Scientist: The target is a bacterial SEC-C domain-containing protein: MAASDPCPCGRGERFGSCCGAMHAGAEAPTAERLMRARYSAFVVGDADFLLASWHPGTRPDASEFELEADTKWLRLLVEATELGGPFDQTGTVTFAAIGRTSEGRFEQREHSRFLRGGSTGWQYVDGDSMD

The starting nanobody is: EVQLQASGGGLVQPGGSLRLSCAASGIRFRILSTSWYRQAPGKQREVVATITSDGSTNYQDSVEGRFTISRDMAKNTVYLQMNSLKPEDTAVYFCNALTLGQGRVIYWGQGTQVTVSS

Predicted starting complex, target first:
């Protein structure tokens, strides 16, 4: 993905000045921004960013973790946030993501939990799938 | 911590049977499918059987009719019943789980050795 491409996270910015900047080392200012950067990392296959932005207590071992290769991510919708602002220590993001595999189109919804910290500014802890 | 533990391997004679278990713990996301893979010495890892969340199953042609994948949702465990074992089934067997959380992620377990030898 080129820096001049639209960022897949759907904020209306170019990738290089949006999620790409965080992949390159900028800290996420909010939990929502980290969640969008993690979505974009799934789109481009950046496993290193995913591991770096995972809370150490829930982070998988790199040798046991693999990104599924069959998915084309189509759209991200951030539906709600709770806390996760520049001065908060915790935050949640509720989102829907639409993807396609060789078996068809699917929708994923999750209520994700984040903690402030780490080299990425915020770190993903875990989440609950929503039906 | 996500962990998949594969067990049940061993040494058997041709025509024998083994039942492998894959116990999952620490997975907080929806599991879309669980698969058994095998890797023989000097060969690439290959899928053997898959069970999806809706209960559908798929098998590699060479094991269909001899192997059965099943699950116990209460124990969060997937099984591979292997009957009519042949020397060509000798391999390290691994399980994995494809999850849907913040993305689609595959978690791998450690392997268990199956040896079929007379």
């Amino acid at each position: 993905m080129a820096a001049s491409d639209p960022c897949p996270c759907g904020r209306g910015e170019r990738f290089g000045s949006c999620c790409g900047a965080m992949h390159a080392g900028a800290e996420a200012p909010t939990a929502e921004r980290l969640m969008r950067a993690r979505y974009s990392a799934f789109v481009v296959g950046d496993a290193d960013f995913l591991l770096a932005s995972w809370h150490p207590g829930t982070r998988p071992d790199a040798s046991e973790f693999e990104l599924e290769a069959d998915t084309k991510w189509l759209r991200l919708l951030v539906e709600a946030t709770e806390l996760g602002g520049p001065f908060d220590q915790t935050g949640t993001v509720t989102f829907a993501a639409i993807g396609r595999t060789s078996e068809g189109r699917f929708e994923q919804r999750e209520h994700s939990r984040f903690l402030r910290g780490g080299s990425t500014g915020w770190q993903y802890v875990d989440g609950d799938s929503m039906d | 911590e996500v962990q998949l533990q594969a067990s049940g391997g061993g040494l058997v004679q041709p025509g024998g049977s083994l039942r492998l278990s894959c116990a999952a713990s620490g997975i907080r996301f929806r599991i879309l499918s669980t698969s058994w893979y095998r890797q023989a010495p000097g060969k690439q890892r290959e899928v053997v059987a898959t069970i999806t969340s809706d209960g559908s199953t798929n098998y590699q042609d060479s094991v269909e009719g001899r192997f059965t994948i099943s699950r116990d949702m209460a124990k969060n465990t997937v099984y591979l019943q292997m009957n009519s074992l042949k020397p060509e089934d000798t391999a390290v067997y691994f399980c994995n789980a494809l999850t849907l959380g913040q993305g689609r992620v595959i978690y791998w377990g450690q392997g268990t050795q199956v040896t079929v030898s007379s």

Colleague: All the structures and binding outcomes here are predictions, with no experiment behind them.

Scientist: Does changing the binder with R30H, L98H, G103K and I106N do anything to binding?

Colleague: Yes, it greatly weakens predicted binding. Originally, the binder's R30 forms a salt bridge with target D131, L98 and I106 lie against target E68, and G103 grazes target F42 and W73. The variant cannot be placed reliably, so no single change can be blamed. The starting design remains our template, the best so far.

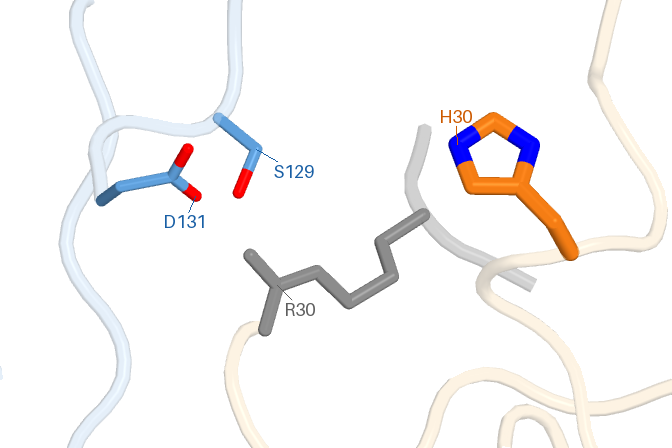
R30H near target S129 and D131, with the variant laid onto the earlier pose, the old side chain gray, the new one orange and target residues blue. The close-ups each come from a single predicted structure, whose polar contacts are dashed; only those that persist from model to model count as bonds in the text.

Scientist: Is the effect of L100A on affinity positive, negative or null?

Colleague: Strongly positive, as modelled. In the binder's CDR3 loop, leucine touches target F106 and Q108, while alanine keeps only Q108. Binder G103 and R30 gain backbone hydrogen bonds to target Q108 and S129 respectively, although binder R104 loses its salt bridge to target E68. The smaller side chain may let the loop settle better against the target's strand. This becomes the template.

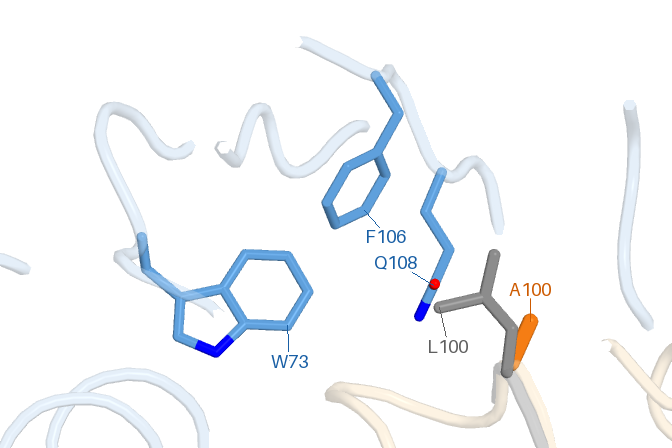
L100A beside target W73, F106 and Q108.

Scientist: Is R28Y with L98V, G101S and G103Q an upgrade?

Colleague: No, a large predicted downgrade, with no dependable pose. Tyrosine cannot keep binder R28's salt bridges to target D126 and D128, and both glycines acquire side chains close to the target. Crowding is plausible, but there are no new contacts to confirm it.

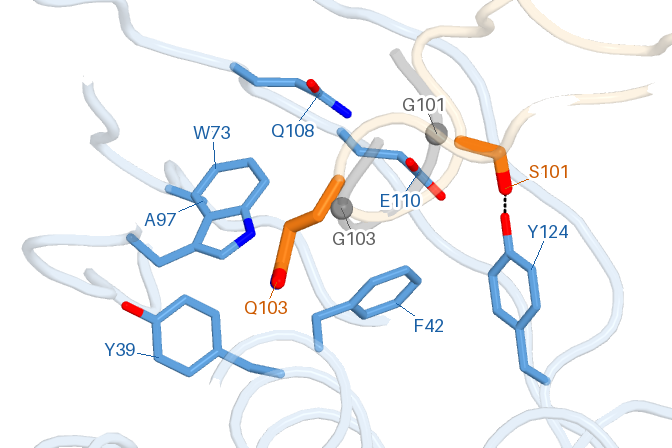
G103Q and G101S among target F42, W73, Q108 and Y124.

Scientist: How would you categorise F29L, R30Y, G103Y and Y107F together?

Colleague: Sharply affinity-reducing in the prediction. In the template, binder F29 rests against target E110, G127 and D128, R30 pairs with target D131, and Y107 meets target P60. The variant removes that charge pair and puts a ring where glycine approaches target Q108. Its placement is uncertain, and so is the cause.

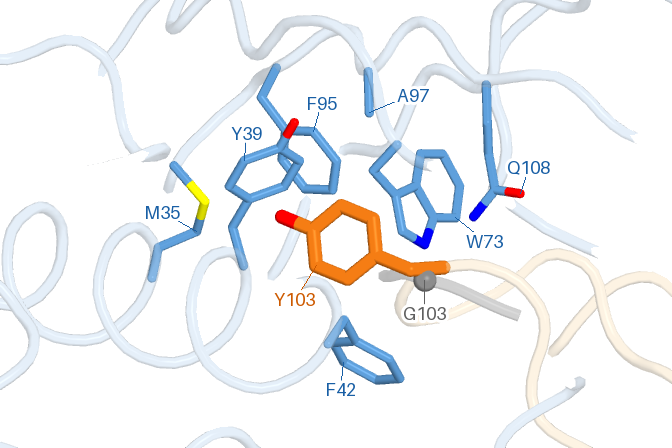
G103Y among target M35, Y39, F42, W73 and F95.

Scientist: Do A100Q, G101S, V105I and I106E affect binding at all?

Colleague: Yes, they are expected to weaken it. Binder Q100 gains a hydrogen bond to the backbone of target R109, S101 bonds to target Y124, and I105 reaches target W54. However, binder E106 puts a negative charge beside target E66 and E68. That repulsion may outweigh the added contacts.

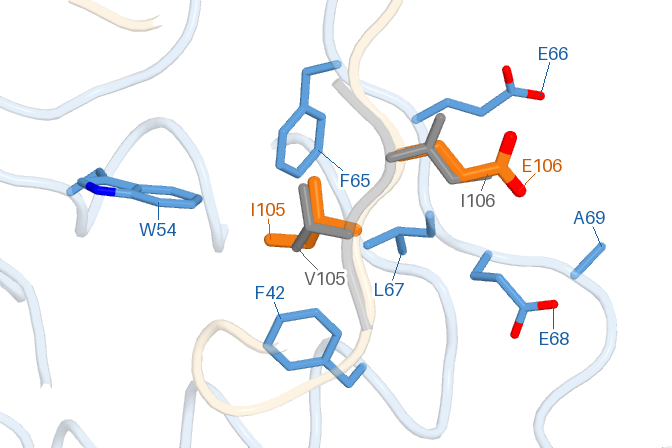
I106E and V105I near target W54, F65, E66 and E68.

Scientist: Is the effect of Q102V, G103P and Y107I positive, negative or null?

Colleague: Very negative, by prediction. Binder Q102 hydrogen-bonds to target R38 and S112. Valine finds nonpolar contacts with target W73, F95 and A97, but cannot make those bonds. Binder P103 touches target F42 while losing the backbone bond to target Q108, and I107 only skims target P60. Extra nonpolar contact seems a poor exchange for those polar links.

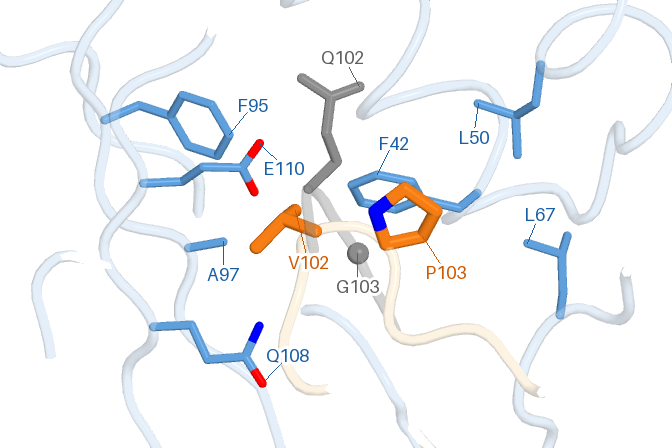
Q102V and G103P near target F42, F95, A97 and Q108.

Scientist: Are L98I, G101N, V105N and Y107F an upgrade?

Colleague: No, a computed downgrade. Binder I98 and F107 keep their predecessors' partners, and N101 makes only glancing contact. Binder N105 still sits against target F42 and F65, where a small polar amide probably suits the rings less than valine does. Binder R28 also loses its salt bridge to target D128.

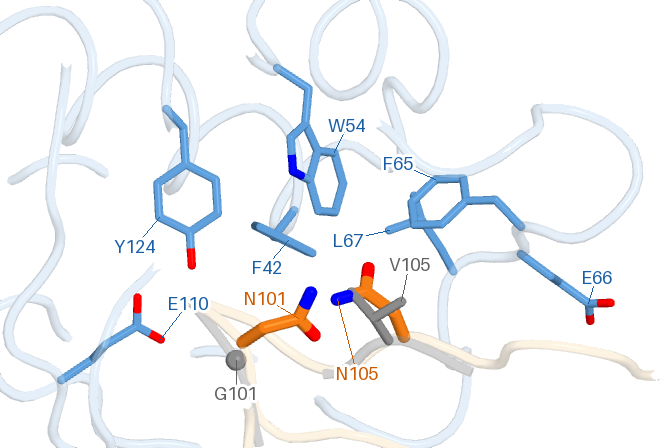
V105N and G101N near target F42, W54, F65 and Y124.

Scientist: Categorise R30L, L98Y and A100T: affinity-enhancing, reducing or neutral?

Colleague: Heavily affinity-reducing, as modelled. Binder L30 loses arginine's links to target S129 and D131, Y98 loses leucine's contact with target E68, and T100 only brushes target Q108. All these positions loosen without a firm replacement contact, so their shares of the loss are unclear.

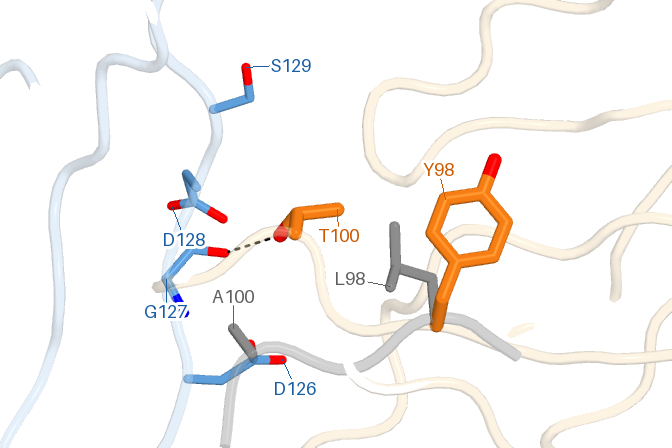
A100T and L98Y with target D126 through S129, the old binder laid onto the new pose.

Scientist: Do R28Y, G103F and R104L do anything to binding?

Colleague: Yes, predicted binding is much weaker. Binder F103 reaches a hydrophobic pocket that includes target M35, Y39, F42 and W73, which looks attractive. But binder Y28 gives up arginine's salt bridges, and L104 loses the hydrogen bond to target Q108. Filling the pocket may not repay those losses, or may itself strain the loop.

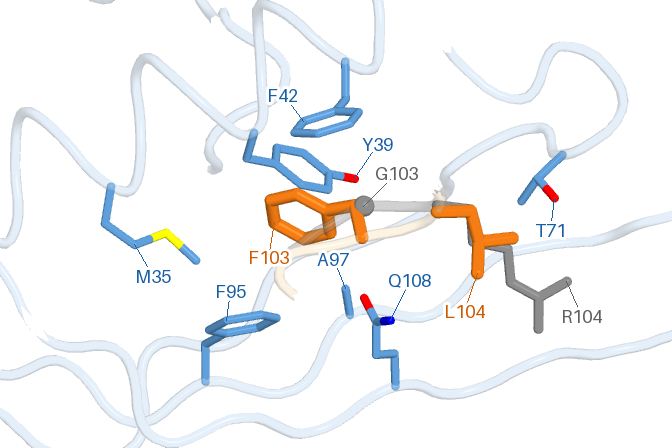
R104L and G103F near target M35, Y39, F42, T71 and Q108.

Scientist: And F29I, G103Y and Y107V: positive, negative or null?

Colleague: Strongly negative in the prediction. Binder Y103 enters the same pocket but lacks glycine's backbone bond to target Q108. Binder I29 loses target E110, and V107 loses target P60. I suspect position 103 needs glycine's small size or backbone freedom, though the accompanying changes cloud that.

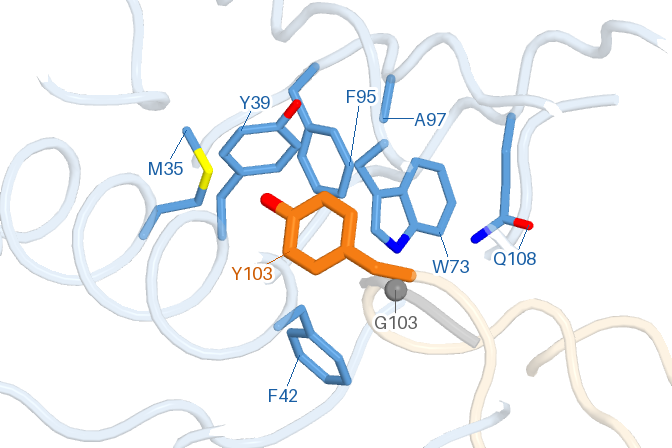
G103Y surrounded by target Y39, F42, W73, F95 and A97.

Scientist: Is R30I with S53R, T99V and G101N an upgrade?

Colleague: Yes, a predicted upgrade. Where glycine makes only light contact, binder N101 lies against target W54 and hydrogen-bonds to target Y124. Binder I30 trades the salt bridge with target D131 for packing against target S129, keeping its backbone bond. Binder R53 just grazes target D131, and V99 has no lasting contact. G101N also appears in an earlier, weaker variant without that Y124 bond, so its value may depend on its neighbours. All four changes join the template.

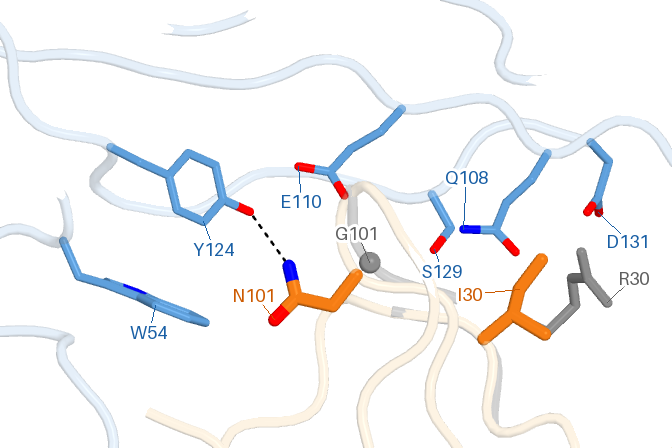
G101N and R30I near target W54, Y124, S129 and D131.

Scientist: Which category fits R28K, F29D and G103F?

Colleague: Affinity-reducing, by a wide computed margin. Binder K28 keeps the salt bridge to target D126 but not D128. Binder D29 replaces aromatic packing with a negative charge near target E110, probably a repulsive one. Binder F103 again fills the pocket, while A100 and Q102 lose some packing, suggesting that the ring displaces its neighbours.

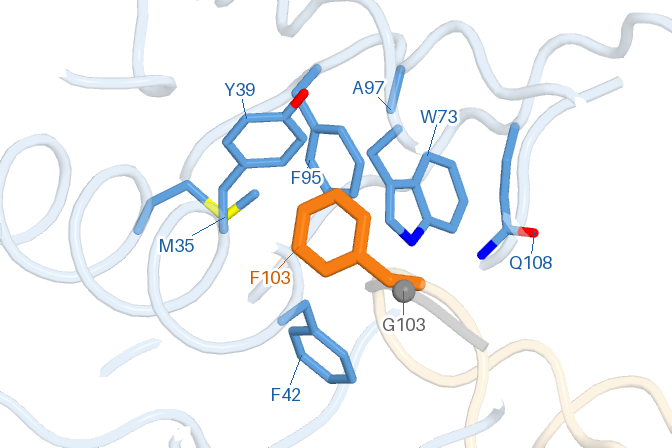
G103F among target M35, Y39, F42, W73 and F95.

Scientist: Do F29Q, A100S, R104L and Y107D alter binding?

Colleague: Yes, they weaken it greatly in the model, and the binder adopts a different pose. Its Q29 and D107 have no stable partners, and S100 bonds to target D126. Binder R104 normally engages target E68, W73, F106 and Q108, whereas L104 lands on target E82, L83 and T92. Removing these aromatic and charged supports together probably undoes the original fit.

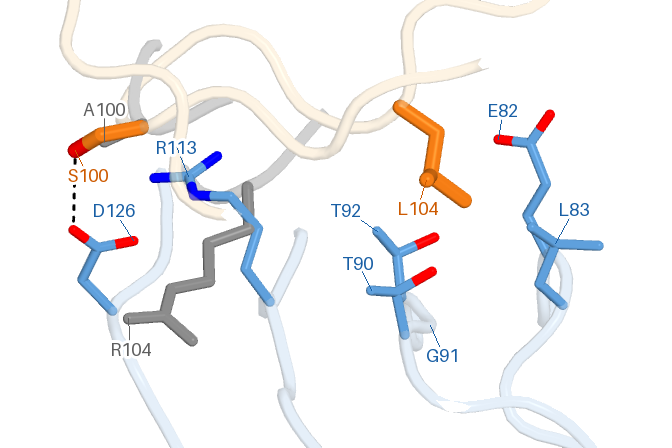
R104L and A100S with target E82, L83, T92 and D126, the old binder laid onto the new pose.

Scientist: Is the effect of R28Y, V105H and I106F positive, negative or null?

Colleague: Positive, as predicted. Binder H105 keeps valine's contacts with target F42 and F65 and adds W54 and L67, so its ring may fill this aromatic patch better. Binder F106 preserves the backbone bond to target E66. Binder Y28 stays against target D126, losing the salt bridges but also the like charge near target R113. Although binder F29 loses its packing, the combination becomes the template, with no change separately proven.

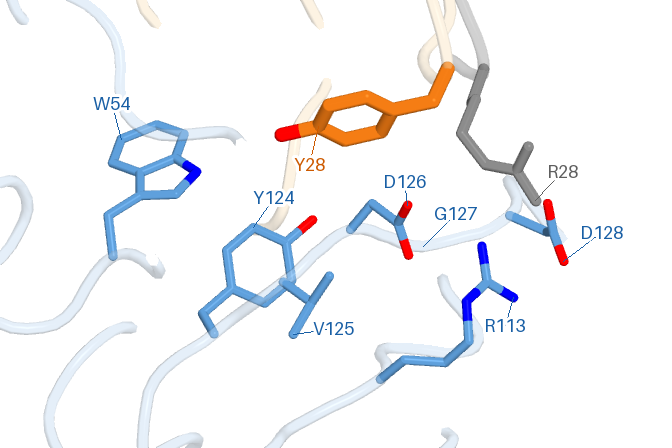
R28Y near target R113, D126 and D128.

Scientist: Is Y28R with R104H, H105F and F106M an upgrade?

Colleague: No, a steep modelled downgrade. Binder R28 regains its salt bridge to target D126, along with the unfavourable proximity to target R113. Binder H104 loses the backbone pairing with target E68, F105 loses target F42, and M106 no longer touches target E68. Binder G103's bond to target Q108 also disappears, suggesting that CDR3 sits less snugly.

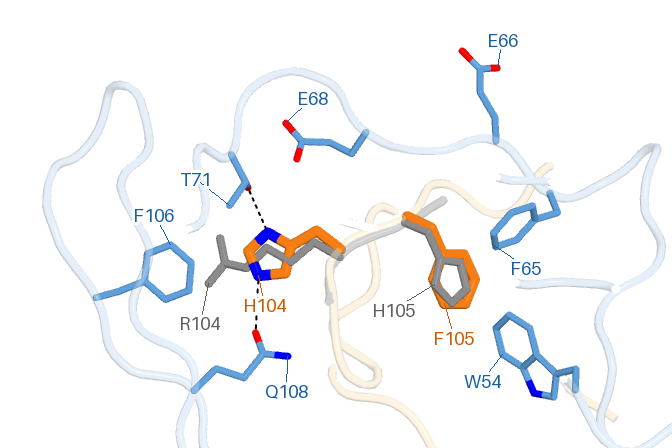
R104H and H105F near target W54, F65, E68, T71 and Q108.

Scientist: How would you categorise L98P?

Colleague: Severely affinity-reducing, by prediction. Binder L98 leans on target E68, and with proline no reliable pose emerges. Proline restricts the backbone and removes its amide hydrogen, so it may distort the base of CDR3.

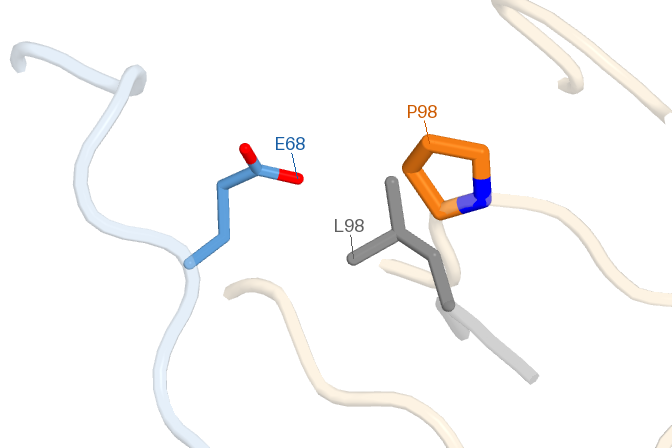
L98P beside target E68.

Scientist: Which design is best overall?

Colleague: The template carrying R28Y, R30I, S53R, T99V, L100A, G101N, V105H and I106F: EVQLQASGGGLVQPGGSLRLSCAASGIYFIILSTSWYRQAPGKQREVVATITRDGSTNYQDSVEGRFTISRDMAKNTVYLQMNSLKPEDTAVYFCNALVANQGRHFYWGQGTQVTVSS

It is predicted to bind far better than the start, with a confidently modelled interface.

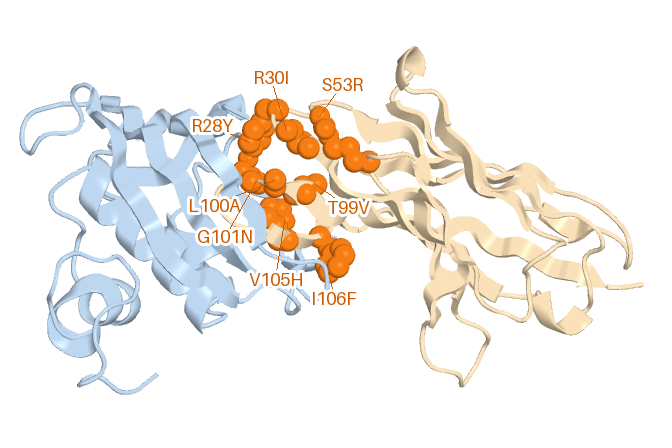
The final complex, with the target pale blue, the binder pale orange and side chains that differ from the start as orange spheres.

Scientist: So what does this target want from a binder?

Colleague: The predictions favor an interface carried by CDR3. Binder R104, F106 and the adjoining W108 pair backbone to backbone with target E68, E66 and E64, while binder Q102's amide bonds to target R38 and S112. They favor small alanine at binder position 100, the only gain isolated to one change, and keeping glycine at 103. With less certainty, they favor a polar side chain at 101 reaching target Y124, histidine at 105 against the target's aromatic patch, a hydrophobic residue at 106, and tyrosine at 107 against target P60. Binder positions 28 and 30 can manage without salt bridges.

They argue against proline at binder position 98 and, from combined changes, against acids at 29 or 106 beside the target's glutamates, replacing Q102 or R104, and adding bulk at 103, however inviting the nearby pocket looks.